Edits to a minibinder against a MazG-like protein

The target is a MazG-like family protein from Streptomycetaceae.

Target sequence: MTTPQTGTPLLFETIRKIKAKLDGLTPLERDLEVVMRIGKIGEEAGEVHEALTLALGQNPRKGKDPEGWTKVENELCDVVFTALVALETVSEDAEAKLAERLAYVSDRTLNLT

Starting binder sequence: MSDEKLTIADLLEFIKSHPDALDPEENRNTKELLEAMAGNDASEIFAIVDKASPEDLSALRRLAAFAVQYYRRKQQ

Folding the sequences together gives this model.
Amino acid sequence: MTTPQTGTPLLFETIRKIKAKLDGLTPLERDLEVVMRIGKIGEEAGEVHEALTLALGQNPRKGKDPEGWTKVENELCDVVFTALVALETVSEDAEAKLAERLAYVSDRTLNLT
Amino acid sequence: MSDEKLTIADLLEFIKSHPDALDPEENRNTKELLEAMAGNDASEIFAIVDKASPEDLSALRRLAAFAVQYYRRKQQ
Repeated sequence: MTTPQTGTPLLFETIRKIKAKLDGLTPLERDLEVVMRIGKIGEEAGEVHEALTLALGQNPRKGKDPEGWTKVENELCDVVFTALVALETVSEDAEAKLAERLAYVSDRTLNLT
Repeated sequence: MSDEKLTIADLLEFIKSHPDALDPEENRNTKELLEAMAGNDASEIFAIVDKASPEDLSALRRLAAFAVQYYRRKQQ
């Protein structure tokens, strides 16, 4: 029913397994690996923009895509998962780093006035 | 354990010796990308990847997967 997000051990356990699988499938030198995994985030962000264009009907020749908002959601998830794999690649403890960063952003954002 | 990691030089040698690993246009573009990265430090490699198209990066990822499978088979 509910899926806790903060301190989400299942999520990061799964991301660690995905990274370990990718490490075994394509073992690249570290600098190239980091570059490629970070570069993939940009690629996925482009897919979000394309999906949004279709969902909003920005291409009048094609009209609105009836599955458009589902595609936007899927591509946003792909950005998140790809970024988490990259974070696992560069960080000693990605879960702790994300939690630290969330607290920082929350404090800054919720104190805007 | 098998901890041999492919370098840019390894990938460049692989694509030169396997001209059918990708379709002809992808092969040419990927080879050019690898040549541009070769011998550069991480900051220059970042700049090259940052400018590369998603199609070029996808082809490079596929090439790397092929190369790993090839070199693992040779090690057996």

All structures and binding outcomes here are computed predictions, not experimental measurements.

1. The first trial, p.Thr7Ser, edits a residue in the binder's N-terminal loop that rests against target Glu29. Predicted binding is stronger, and this becomes the baseline. Ser7 keeps that contact. Binder Phe46 gains target Ile38, and binder Val49 and Leu57 gain target Met36, while binder Ile8 loses its hydrogen bond to Glu29. The gain may reflect a shift in overall fit.

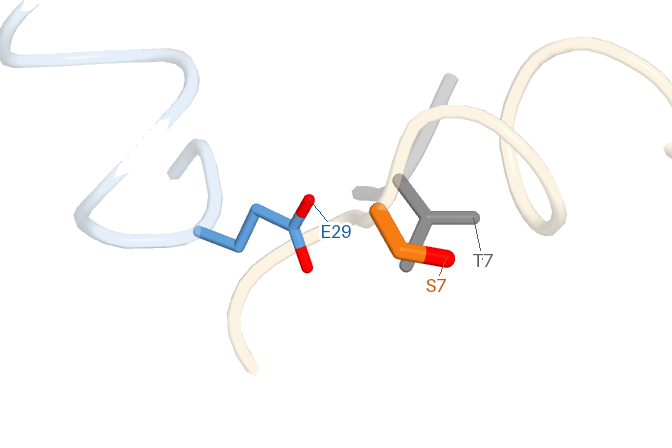
Close-up of p.Thr7Ser beside target Glu29, with the old side chain gray, the new one orange and target residues blue. Only one of the repeated predictions is pictured each time, with dashes for its possible hydrogen bonds; a bond that most other predictions lack is treated as absent in the text.

2. In p.Leu11Tyr/Arg61His, the original Leu11 only grazes target Leu28 and Leu32. Arg61 hydrogen-bonds to target Thr26, forms a salt bridge with Glu33, touches Met36 and lies near the like-charged Arg37. The variant is predicted to bind more weakly and is dropped. It cannot be placed reliably on the target, so neither edit can be singled out.

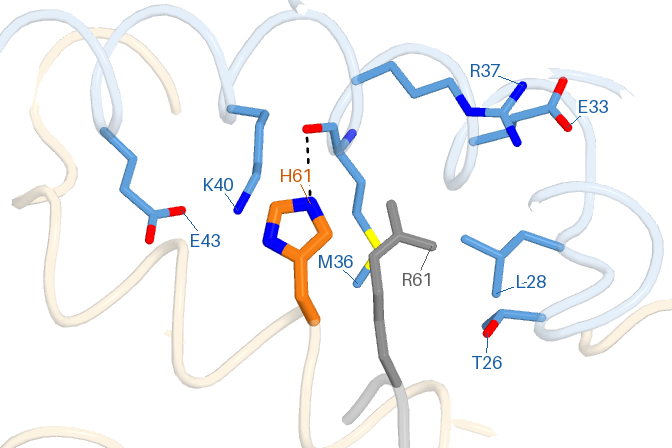
p.Arg61His with target residues including Thr26, Glu33, Met36 and Arg37.

3. Next, p.Ser7Tyr/Ile45Met changes the serine beside target Glu29 and a helix 3 isoleucine that brushes target Leu32 and Val35. Predicted binding is essentially unchanged, and the baseline stays. Tyr7 still meets Glu29, and Met45 lies against target Asp31, Leu32 and Val35. Fuller contact evidently does not guarantee a gain.

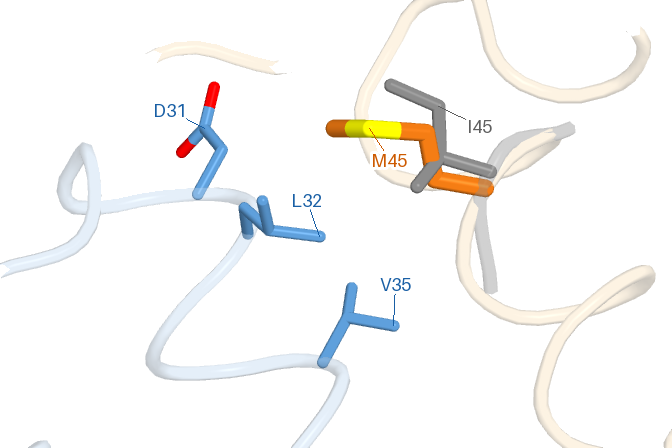
p.Ile45Met with target Asp31, Leu32 and Val35.

4. The pair p.Leu57Phe/Val68Leu enlarges helix 4 residues that touch target Met36 and Pro27, respectively. The combination is expected to hurt binding and is discarded. The modelled placement is uncertain; crowding by either larger side chain is possible but unconfirmed.

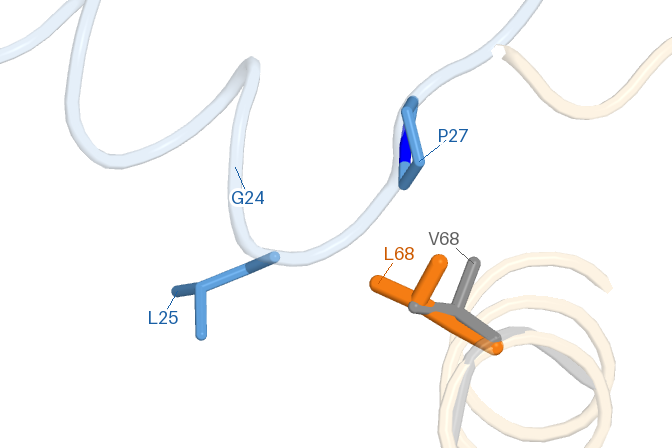
p.Val68Leu, laid onto the baseline's pose, with target Gly24, Leu25 and Pro27.

5. With p.Arg72Trp, the trial replaces a helix 4 arginine that hydrogen-bonds to the backbone of target Gly24. Predicted binding is weaker, so arginine stays. Trp72 makes no consistent target contact, probably because its rigid ring cannot reproduce the reach of arginine's flexible hydrogen-bond donor.

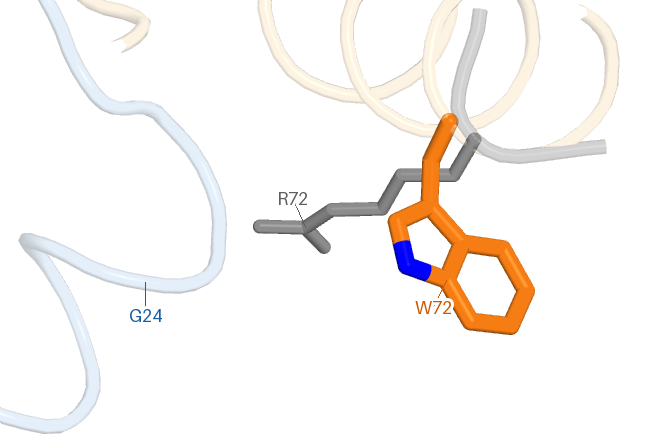
p.Arg72Trp near target Gly24.

6. Both edits in p.Leu6Ala/Leu60Gly shrink a leucine. The backbone of Leu6 hydrogen-bonds to that of target Pro27 and Glu29, while Leu60 sits against target Met36. This variant is predicted to bind far more weakly and is set aside. No dependable pose emerges. Lost nonpolar bulk, or a glycine loosening helix 4, could be responsible.

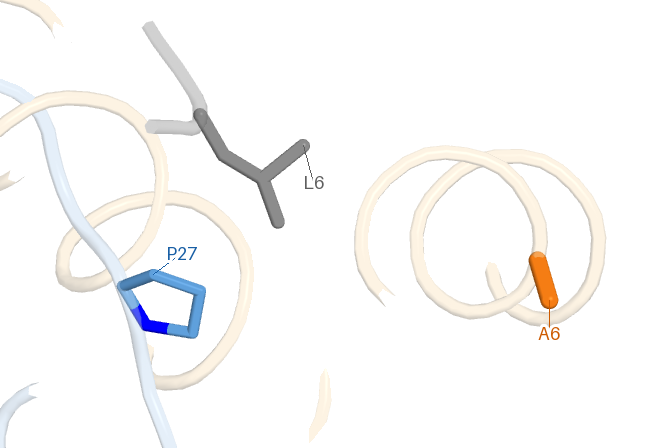
p.Leu6Ala, laid onto the baseline's pose, with target Pro27.

7. The edit p.Phe46Gln replaces a helix 3 ring that lies on target Val35 and Ile38. It is expected to hurt binding and is not kept. Gln46 has no lasting target contact, and the contacts of binder Ser7 with target Glu29 and binder Val49 with target Met36 disappear. A polar amide likely suits this hydrophobic patch poorly.

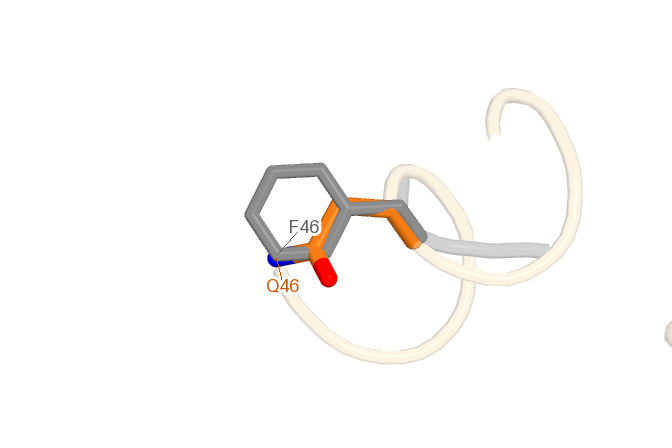
p.Phe46Gln, with the old binder laid onto the new pose and no target residue close enough to draw.

8. Here p.Arg61His is tried alone, on the arginine that engages target Thr26, Glu33 and Met36. Predicted binding is weaker, and the baseline holds. His61 keeps only Met36. Shorter and mostly uncharged, it probably cannot replace the hydrogen bond and salt bridge, even though it avoids repulsion from target Arg37.

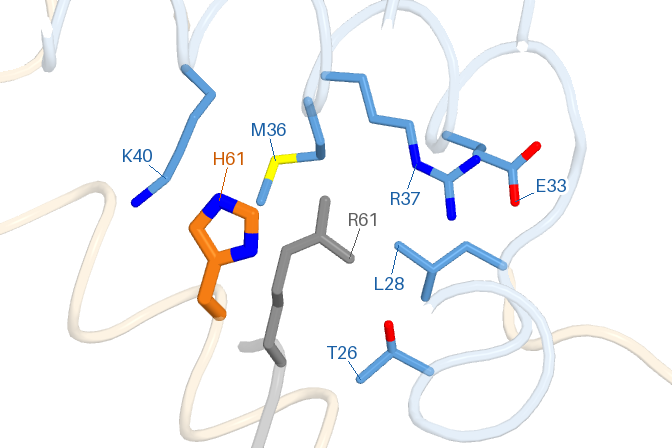
p.Arg61His with target residues including Thr26, Glu33, Met36 and Arg37.

9. In p.Ala64Phe, the original helix 4 alanine makes only glancing contact with target Thr26 and Leu28. The variant is predicted to bind more tightly and becomes the baseline. Phe64 nestles against target Thr26, Leu28, Leu32 and Met36, apparently filling a largely hydrophobic space that alanine leaves open. Binder Arg61 also gains target Lys40, although binder Leu57 loses target Met36.

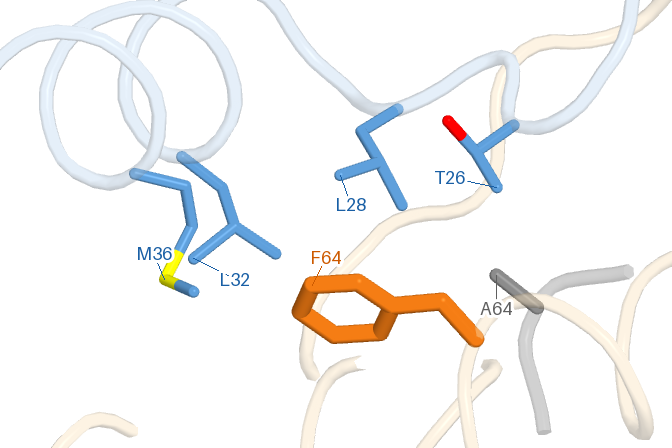
p.Ala64Phe among target Thr26, Leu28, Leu32 and Met36.

10. The edit p.Arg72Asp reverses the charge of the residue bonded to the backbone of target Gly24. Predicted binding is weaker, and the edit is dropped. Asp72 holds no stable target contact, plausibly because a short carboxylate cannot donate a hydrogen bond to a backbone carbonyl.

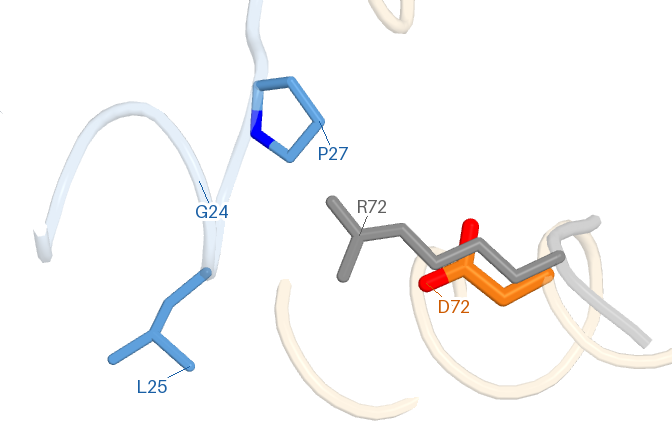
p.Arg72Asp with target Gly24, Leu25 and Pro27.

11. The pair p.Phe64Asn/Arg72Lys replaces the ring against target Thr26, Leu28, Leu32 and Met36, along with the arginine bonded to target Gly24. Predicted binding is much weaker, so both original residues remain. Asn64 hydrogen-bonds to the backbone of target Thr26 and Pro27 and touches Leu28, but loses Leu32 and Met36. Lys72 finds no regular partner despite its positive charge. Either loss may contribute, and the new hydrogen bonds do not appear to compensate.

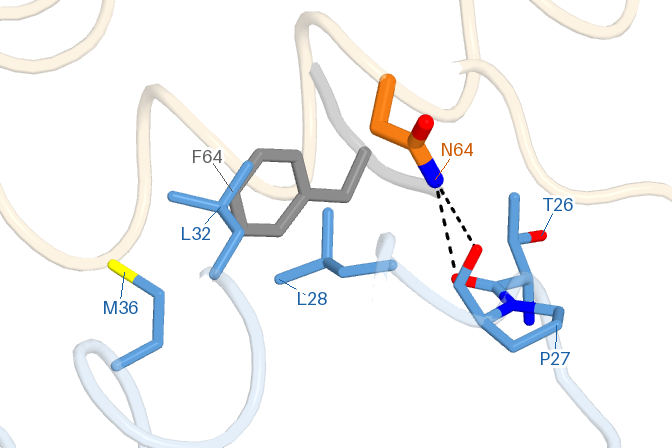
p.Phe64Asn with target Thr26, Pro27, Leu28, Leu32 and Met36.

12. In helix 3, p.Ile45Lys/Phe46Trp changes an isoleucine touching target Val35 and a phenylalanine touching target Val35 and Ile38. The pair is expected to help binding and enters the baseline. Lys45 meets target Asp31 and Val35, while Trp46 keeps the old ring's partners and extends to target Gly39. Binder Met37 gains target Leu32, and target Met36 gains contact with binder Leu57 and a backbone hydrogen bond from binder Arg61. A broader ring and a positive charge near an aspartate are both plausible reasons, but neither is tested alone.

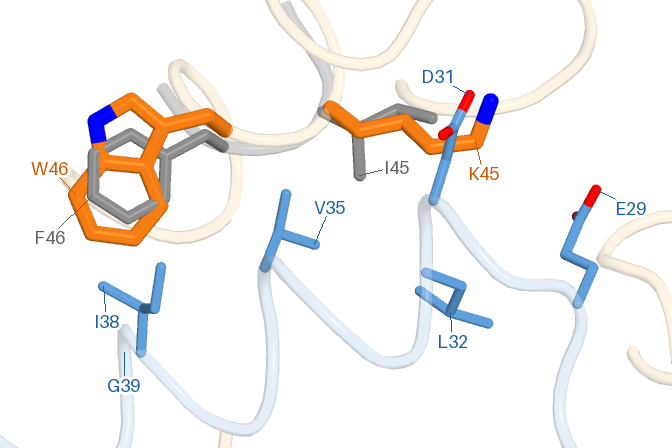
p.Ile45Lys/Phe46Trp with target residues including Asp31, Val35, Ile38 and Gly39.

13. The edit p.Phe14Tyr adds a hydroxyl to a helix 1 residue with no persistent target contact. The variant is predicted to bind more weakly and is discarded. Tyr14 also stays off the target, and binder Met37 loses target Leu32. The contacts explain little; an effect on the binder's own packing is possible.

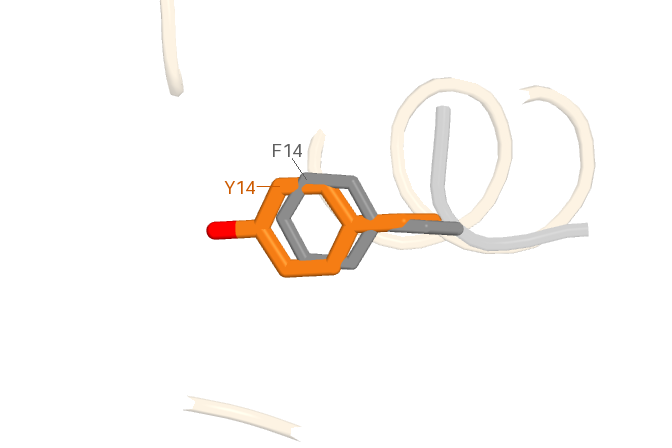
p.Phe14Tyr, with no target residue close enough to draw.

14. In p.Lys5Pro/Ala42Leu, the original loop lysine touches target Pro27 and Leu28, and the helix 3 alanine touches target Asp31. Predicted binding stays about level, and the pair is not adopted. Pro5 keeps only Leu28, Leu42 still meets Asp31, and binder Val49 loses target Met36. These positions may be tolerant, or the edits may offset each other.

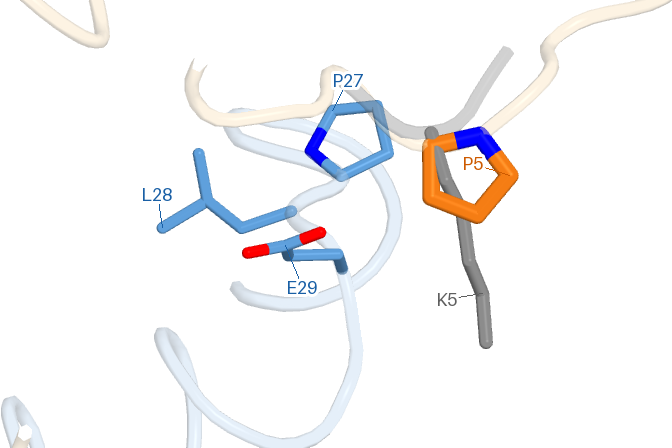
p.Lys5Pro with target Pro27, Leu28 and Glu29.

15. The pair p.Glu4Tyr/Phe64Ser changes a loop glutamate that skims target Pro27 and the ring now lying on target Leu28, Leu32 and Met36. It is expected to hurt binding greatly and is dropped. Tyr4 remains marginal, and Ser64 retains only Leu28. Binder Ala42 and Lys45 lose their target contacts, though some new ones form elsewhere. Loss of the ring is the likelier cause, given trial 9, but is not isolated here.

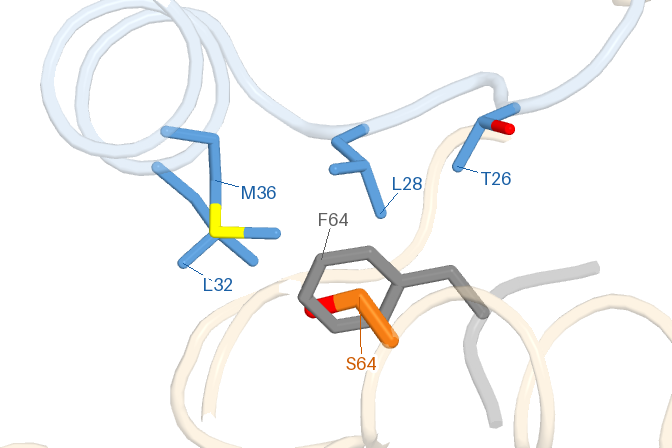
p.Phe64Ser with target Thr26, Leu28, Leu32 and Met36.

16. With p.Leu6Ile, an isomer replaces the loop leucine whose backbone pairs with target Pro27 and Glu29. Predicted binding is far weaker, so leucine stays. Ile6 preserves the backbone hydrogen bonds, while binder Val49 loses target Met36. That contact also vanishes in trial 14 with no net cost, so the contacts do not explain so large a drop.

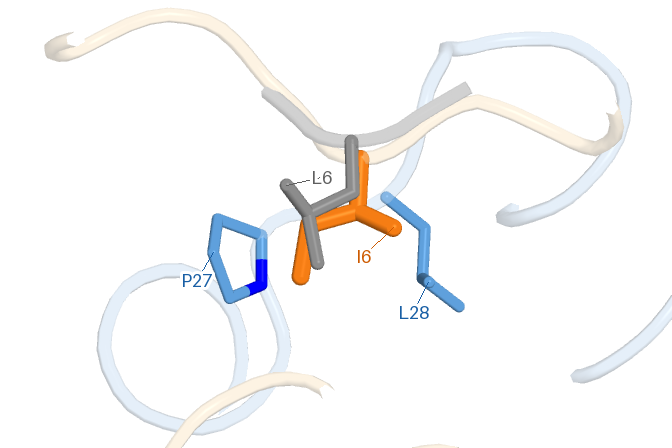
p.Leu6Ile with target Pro27 and Leu28.

The best design comes from trial 12 and carries p.Thr7Ser/Ile45Lys/Phe46Trp/Ala64Phe. It is predicted to bind far more tightly than the starting binder, with a confidently modelled interface.

Final binder sequence: MSDEKLSIADLLEFIKSHPDALDPEENRNTKELLEAMAGNDASEKWAIVDKASPEDLSALRRLFAFAVQYYRRKQQ

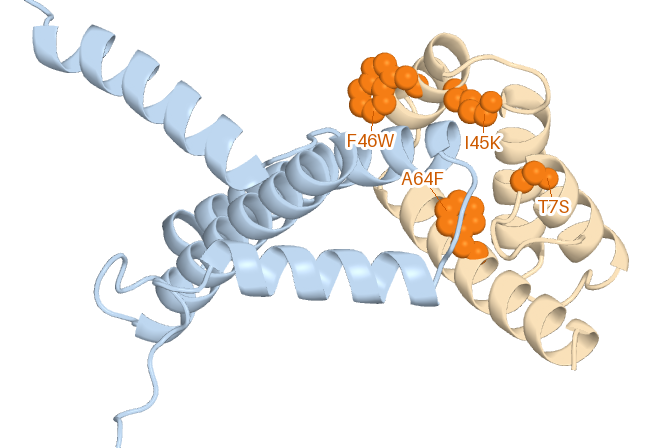
The final complex, with the target pale blue, the binder pale orange and side chains that differ from the start as orange spheres.

The predictions favor a binder that covers the target's hydrophobic surface with large nonpolar side chains. Binder position 64 suits phenylalanine against target Leu28, Leu32 and Met36. Position 46 suits an aromatic ring over target Val35 and Ile38, best so far as tryptophan alongside Lys45. Binder Val49, Leu57 and Leu60 surround target Met36, and binder Val68 meets target Pro27.

Around this core, the predictions favor arginine at binder position 61, which in the final model bonds to the backbone of target Met36 and forms a salt bridge with Glu43, and at position 72, which reaches target Gly24. In the binder's loop they favor Ser7 and Leu6, whose backbone pairs with target Pro27 and Glu29. They disfavor small or polar replacements for the aromatic rings, substitution of either arginine, and even the conservative edits p.Leu6Ile and p.Phe14Tyr.